# Nanobody substitutions against an HscB homolog

The target, a co-chaperone protein HscB homolog from Betaproteobacteria: MEFFDIYEIEPSFSISESELKNKYLVLQKKYHPDRFAHSNIEQQKAALINSSLINDAYQVLKDDIKRAKYLLECNEIEITNHTNPEFLIKQMEYEEKIEDHRHDKSELISIQKELQEELEQYKVNLETDFNKKDFERASKQINEFIFIDKLHLKIKEKINQLD

The starting nanobody: QVQLVESGGALVQPGGSLRLSCAASGFTRGYAVMRWYRQAPGKEREWVAGMRRLIDSTSYEDSVKGRFTISRDDARNTVYLQMNSLKPEDTAVYYCNVRQRRDYWGQGTQVTVSS

This is the structural model for those sequences.
Amino acid sequence: MEFFDIYEIEPSFSISESELKNKYLVLQKKYHPDRFAHSNIEQQKAALINSSLINDAYQVLKDDIKRAKYLLECNEIEITNHTNPEFLIKQMEYEEKIEDHRHDKSELISIQKELQEELEQYKVNLETDFNKKDFERASKQINEFIFIDKLHLKIKEKINQLD
Amino acid sequence: QVQLVESGGALVQPGGSLRLSCAASGFTRGYAVMRWYRQAPGKEREWVAGMRRLIDSTSYEDSVKGRFTISRDDARNTVYLQMNSLKPEDTAVYYCNVRQRRDYWGQGTQVTVSS
């Protein structure tokens, strides 16, 4: 898996964020375009391509959702939009609950706490699924995780607007 | 649009040397790892050597370690495999590979080690 190979990190859903960041900083320093400012045009172009590749890999690996999607993609698992009917109901109930309490900061904070707890549970479930190489189950969990993450961002924004 | 082209395969005597080239083109976002594989007649394709380009790390299959050396020329976008002390069991079609979202392979180059 190319992005993990860039950083010499074992492919996994759970990785050391400090190890990744340290390796990223080393490679960024080595290939930063400023180090090639007095080089010929082809060395400058190569530095930009290399720095971009390092940055692209970092942006994918540092984010739990992007890293999970990348692992599925590398294992030839297509993430489909098929939806668990029970999750569709839960999705609609959360959306209605947030809208009904859009002016009630105390209730929105309570909902936000529920969503944060669900996000942590999805991370635990994804770690288990990837460790067992249950990519079909991981694919379904990641779709739900993405939706709950979107709700968490939406409610954070609504709470900020009430301040 | 992505293309890998191997060259340098030949007939050589046991104990001889050969340098293979893999020219890469069409990787507009770059690539991080170039690998050499080989396939003898009637056998599965097997890994031989690899290079993690950005950290300058190389690795080798045990049977070629000390005899084969992987290197690169970034200006020519080319990776080399220097093969020394060649043996008849090194006879194979040699392929270069880049793995991203999918595997990219060259067409292969034939190496034959025979008296």

The site is largely helical. It combines acidic target residues (Glu2, Asp5, Glu8, Glu73) with greasier ones (Ile6, Leu27, Tyr31, Ile54), and all three binder loops, CDR1 to CDR3, reach it. Numbering is sequential along each chain, and substitutions are always in the binder. Every structure, and every verdict on binding, is computed rather than measured.

## Tryptophan in place of Arg52, lysine in place of Arg99

Arg52 in CDR2 forms salt bridges with target Asp5 and Glu8, while Arg99 in CDR3 grazes target Glu2. If we introduce both substitutions, does binding go down?

Yes, predicted binding drops. No reliable pose emerges, though losing a positive charge beside two acids may contribute.

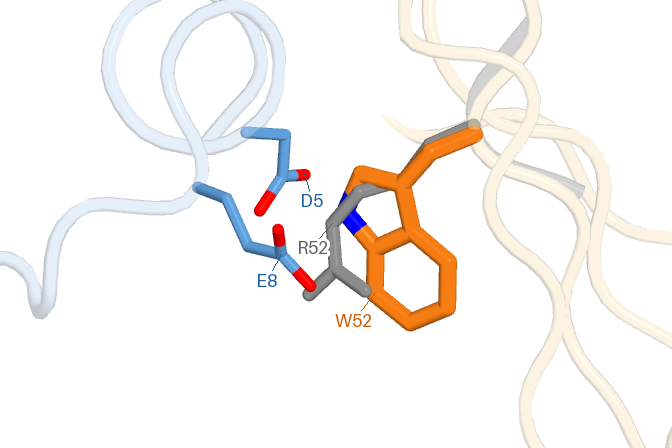
Tryptophan in place of Arg52 near Asp5 and Glu8, with the old side chain gray, the new one orange and target residues blue. Only one of the repeated predictions is pictured each time, with dashes for its possible hydrogen bonds; the description keeps to bonds found in a majority of the models.

## Proline in place of Arg53, tryptophan in place of Ile55

In CDR2, Arg53 hydrogen-bonds to target Asn50, and Ile55 rests against target Glu8 and Leu27. Is a colleague right to expect poorer binding?

No, predicted binding is comparable, so the starting design remains the current lead. Pro53's backbone bonds to target Tyr31. Trp55 bonds to the target's Ile6 backbone and reaches its Lys23 and Val26, but lost CDR1 contacts may offset these gains.

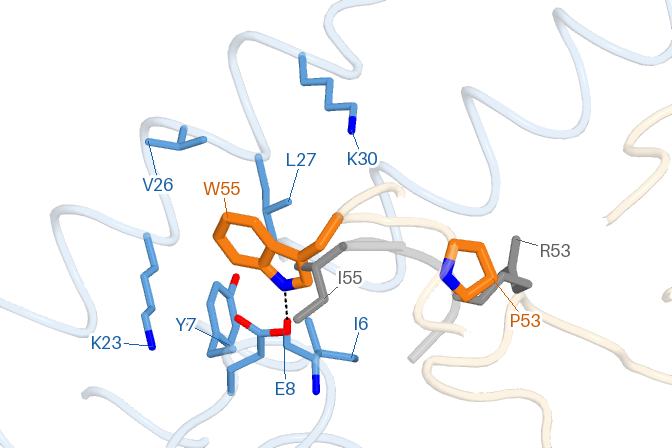
Proline and tryptophan at positions 53 and 55, near target Ile6, Lys23, Val26 and Leu27.

## Histidine in place of Tyr31, threonine in place of Ser57

The binder's Tyr31 (CDR1) brushes target Glu2 and Leu53, and Ser57 (CDR2) brushes target Glu8. Better, worse or a tie?

Worse, in the prediction. The variant cannot be placed confidently, and such faint original contacts do not explain why.

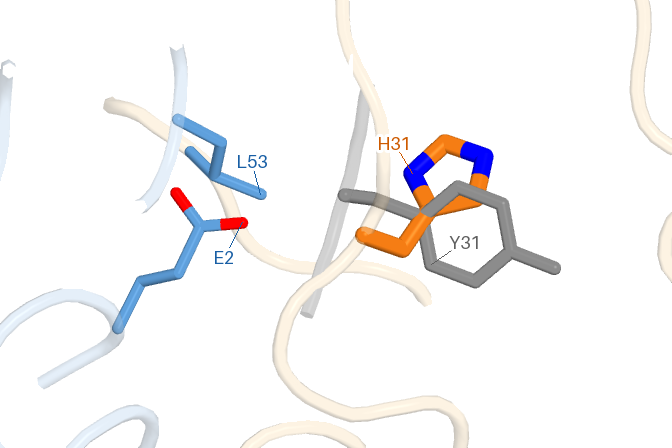
Histidine in place of Tyr31, laid onto the earlier pose near target Glu2 and Leu53.

## Aspartate in place of Gly30, tyrosine in place of Arg35

In CDR1, Gly30 skims target Glu2, Ile49 and Leu53, while Arg35 pairs with target Asp5. Will this variant bind worse?

Yes, it is predicted to, and its pose is uncertain. Adding an acid while removing a base probably suits this acidic surface poorly.

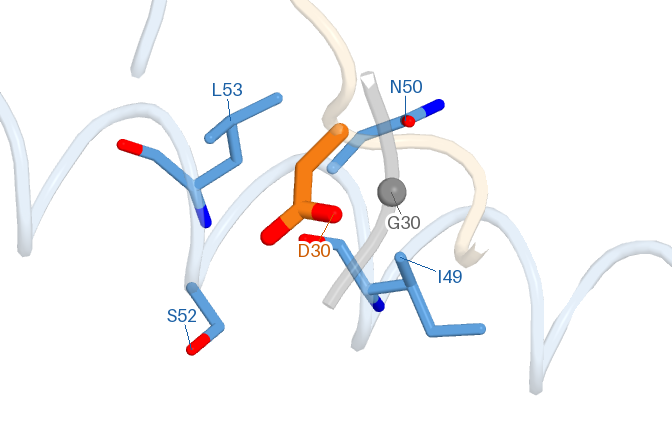
Aspartate in place of Gly30, laid onto the earlier pose near target Ile49 and Leu53.

## Leucine in place of Ala32

Ala32 in CDR1 nestles against target Glu2 and Ile6, and its backbone bonds to that glutamate. What happens to complex formation?

It is predicted to be disfavored, with no dependable pose. Leucine may be too bulky for this space.

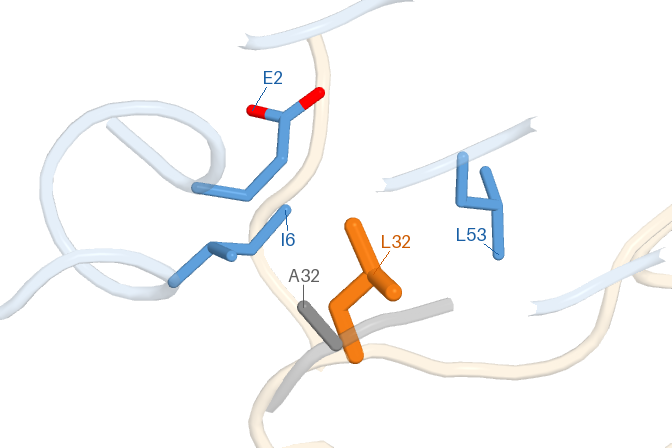
Leucine in place of Ala32, near target Glu2, Ile6 and Leu53.

## Threonine in place of Ser57, leucine in place of Gln100

Ser57 hardly reaches target Glu8, whereas Gln100 in CDR3 hydrogen-bonds to target Glu2. Does binding rise?

No, computed binding falls, and the placement is unresolved. Leucine's side chain cannot supply that bond, although either substitution could be responsible.

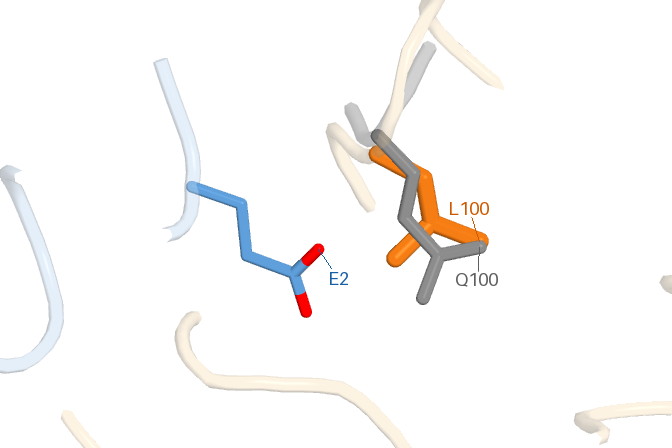
Leucine in place of Gln100, near target Glu2.

## Leucine in place of Val33

Val33 in CDR1 lies against target Asp5. If we introduce leucine, does binding go down?

No, predicted binding rises sharply, and this variant becomes the current lead. Leu33 still meets Asp5, perhaps fitting better through its longer reach. Binder Arg29 gains a bond to target Ser52 and binder Ile55 reaches target Lys23, while the binder's Ala32 and Arg35 lose their links to target Glu2 and Asp5, respectively. These trades do not explain so large a gain.

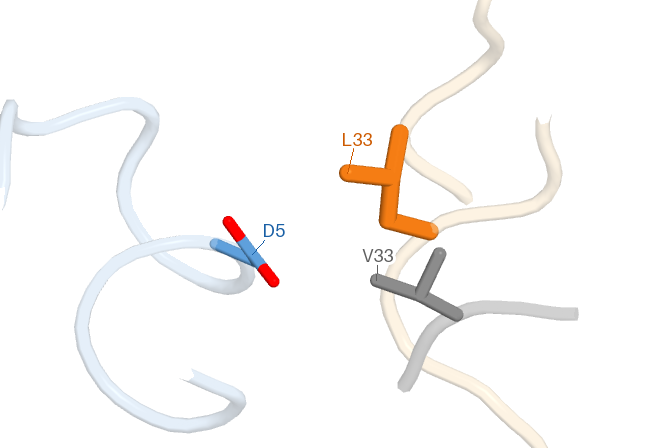
Leucine in place of Val33, near target Asp5.

## Asparagine in place of Arg52, tryptophan in place of Ile55

Arg52 bridges target Asp5 and Glu8, and Ile55 now touches target Tyr7, Glu8 and Lys23. A colleague expects weaker binding. Do you agree?

The model predicts stronger binding, and both substitutions are kept. Asn52 hydrogen-bonds to the target's Glu8 and Asp5 backbone. Trp55 bonds to the target's Ile6 backbone and covers its Glu8, Lys23, Val26 and Leu27. A compact amide and a broad ring may complement each other, but their contributions are not separated here.

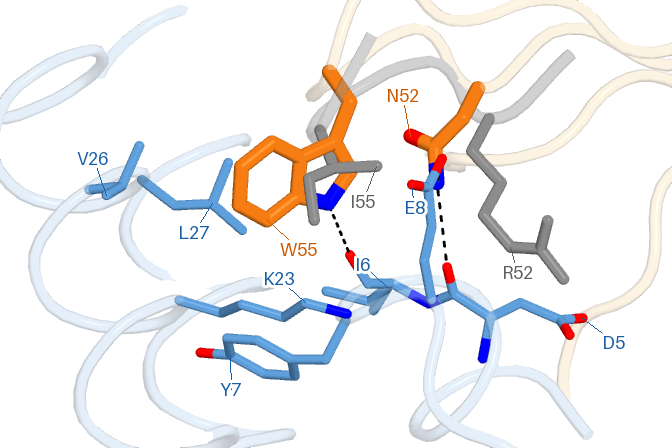
Asparagine and tryptophan at positions 52 and 55, near target Asp5, Ile6, Glu8 and Leu27.

## Glycine in place of Leu54, histidine in place of Arg101

Leu54 in CDR2 presses against target Ile6, Tyr31 and Asn50, and Arg101 in CDR3 pairs with target Glu73. Would you tag this better, worse or a tie?

Far worse, by prediction, with no trustworthy pose. Stripping away a hydrophobic side chain and weakening a charge pair could both contribute.

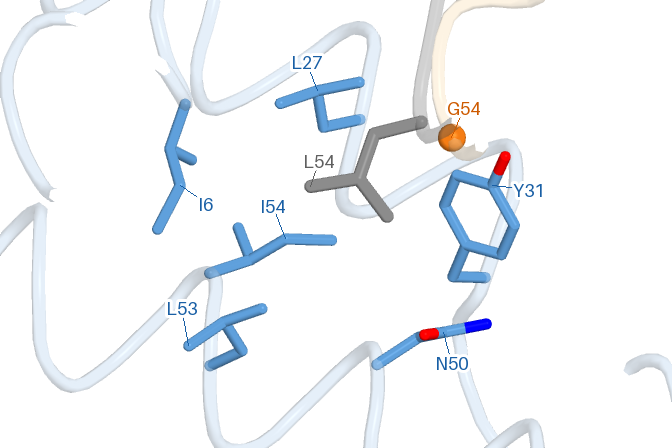
Glycine in place of Leu54, laid onto the earlier pose near target Ile6, Tyr31 and Asn50.

## Phenylalanine in place of Leu33

Leu33 sits against target Asp5. Is the aromatic variant going to bind worse?

Yes, predicted binding is much worse. Phe33 still touches Asp5, so the contacts explain little. A rigid ring may fit less comfortably than leucine.

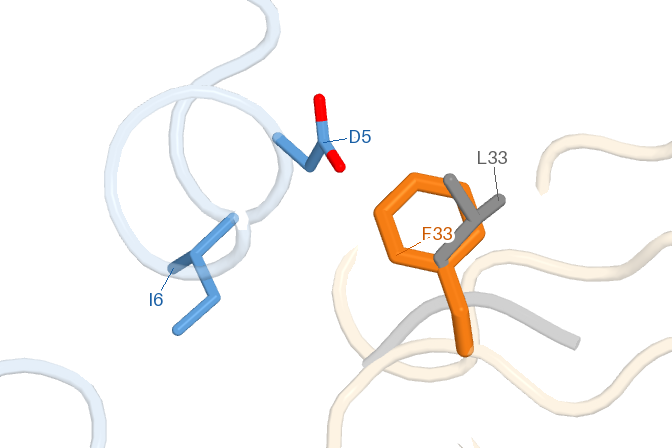
Phenylalanine in place of Leu33, near target Asp5 and Ile6.

## Tyrosine in place of Asp56

The binder's Asp56 in CDR2 forms a salt bridge with target Lys30. How will complex formation respond?

It is predicted to be about unchanged, and the current lead stays. Tyr56 finds no lasting contact, suggesting that the bridge is dispensable.

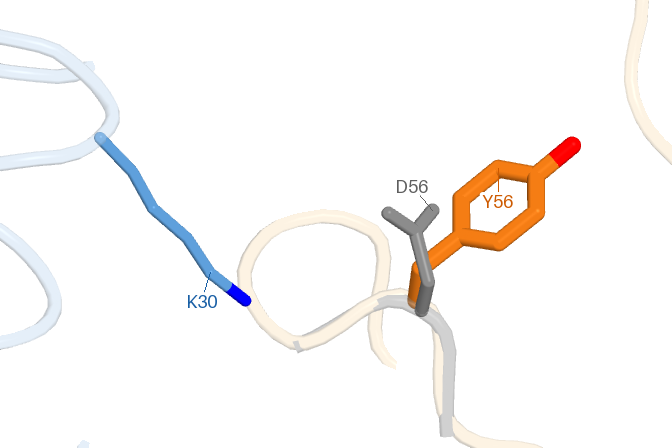
Tyrosine in place of Asp56, near target Lys30.

## Serine in place of Arg99, arginine in place of Gln100

In CDR3, Arg99 now leans on target Met1, and Gln100 on target Glu2. Does binding rise?

Yes, modelled binding rises, and both substitutions join the current lead. Ser99 only grazes Glu2, but Arg100 forms a salt bridge with it and touches target Leu53. Binder Arg35 also regains its bridge to target Asp5. Shifting the positive charge along the loop probably aims it better.

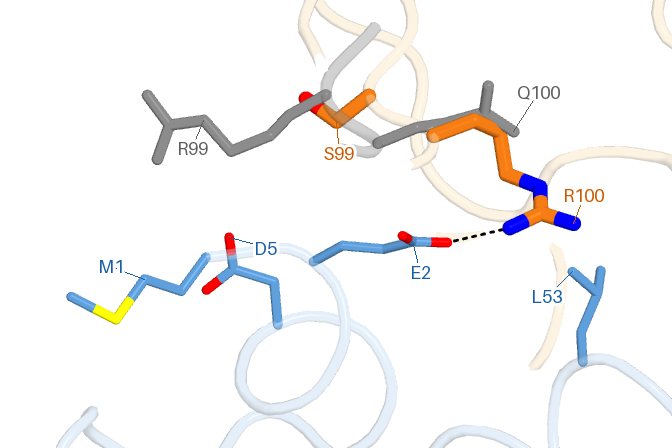
Serine and arginine at positions 99 and 100, near target Met1, Glu2 and Leu53.

## Isoleucine in place of Leu33, arginine in place of Asn52

Leu33 now contacts target Glu2, Asp5 and Ile6. Asn52 bonds to the target's Glu8 and its Asp5 and Ile6 backbone. With both replaced, does binding go down?

Yes, predicted binding drops steeply. Ile33 touches only Asp5, and Arg52 keeps only the Asp5 backbone bond. Either loss could matter.

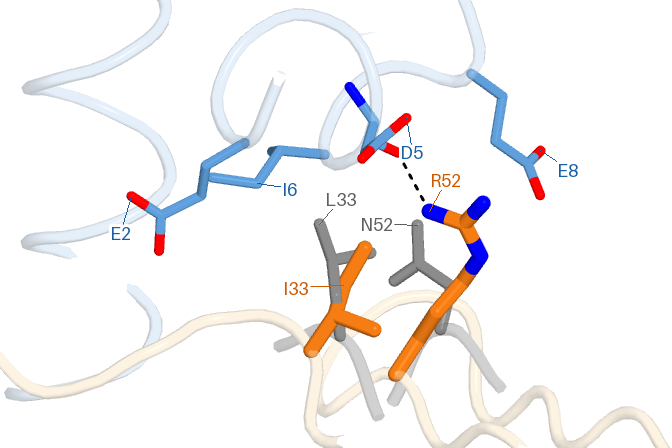
Isoleucine and arginine at positions 33 and 52, near target Glu2, Asp5, Ile6 and Glu8.

## Proline in place of Leu33, asparagine in place of Arg101

Leu33 spans target Glu2, Asp5 and Ile6, while Arg101's backbone bonds to Glu2. Is it true, as a colleague suspects, that this variant binds more poorly?

Yes, far more poorly in the model. Pro33 retains only Asp5, and Asn101 scarcely meets Glu2. Reduced packing, a constrained backbone or lost charge might be responsible.

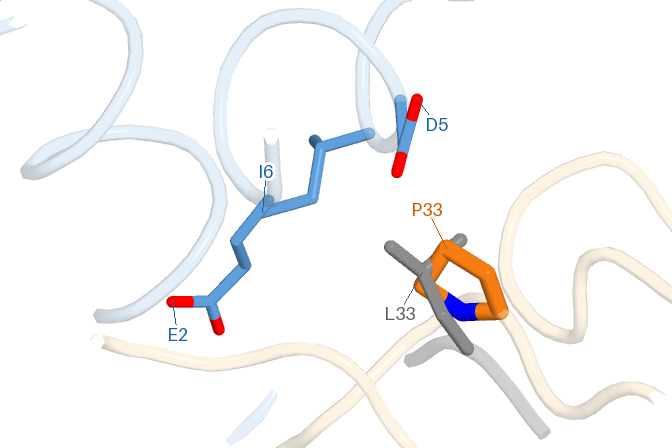
Proline in place of Leu33, near target Glu2, Asp5 and Ile6.

## Arginine in place of Asn52

Asn52 hydrogen-bonds to the target's Glu8 and its Asp5 and Ile6 backbone. Does binding rise when only this arginine is restored?

No, predicted binding falls heavily. Arg52 merely brushes Asp5 and Glu8, and binder Arg53 and Leu54 lose their backbone bonds to target Tyr31. Arginine made salt bridges here earlier, so its length probably conflicts with the remodelled interface.

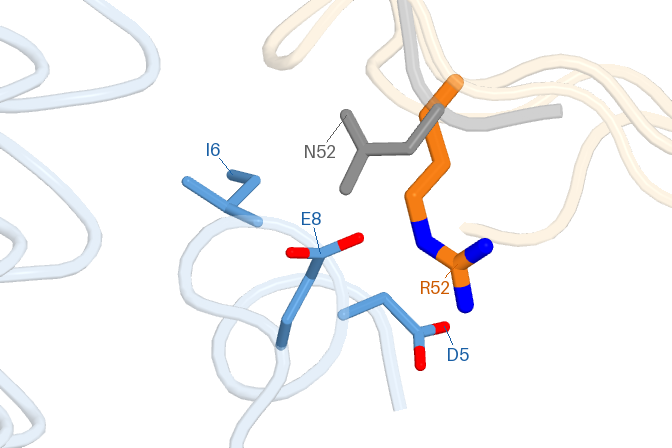
Arginine in place of Asn52, near target Asp5, Ile6 and Glu8.

## The resulting design

The best design carries Leu33, Asn52, Trp55, Ser99 and Arg100. It is predicted to bind far better than the start, with a confidently modelled interface.

Its sequence: QVQLVESGGALVQPGGSLRLSCAASGFTRGYALMRWYRQAPGKEREWVAGMNRLWDSTSYEDSVKGRFTISRDDARNTVYLQMNSLKPEDTAVYYCNVSRRRDYWGQGTQVTVSS

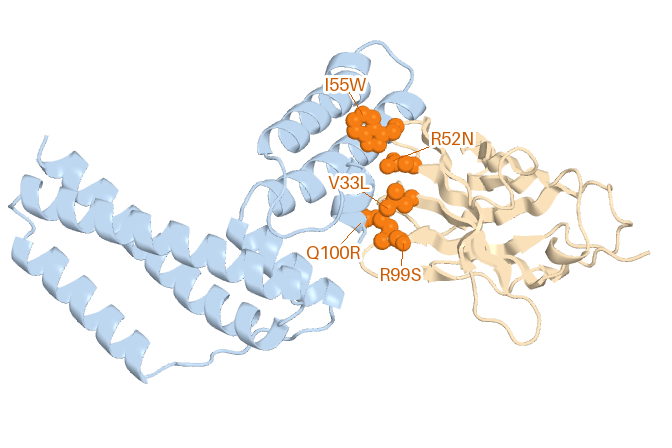
The final complex, with the target pale blue, the binder pale orange and the substituted side chains as orange spheres.

In CDR1, the predictions favor a small residue at 32 and leucine, over valine or phenylalanine, at 33. In CDR2, they favor a short hydrogen-bonding amide at 52 alongside hydrophobic Leu54 and Trp55, which cover the target around its Tyr31 and Leu27. Arginines at 35 and 100 suit target Asp5 and Glu2, although support for these, as for Leu54 and Trp55, comes from paired substitutions. Binder position 56 appears tolerant.

The predictions discourage bulk at 32, a more acidic CDR1 and arginine at 52 in the final setting. Even on this acidic site, positive charge appears useful only where the side chain fits.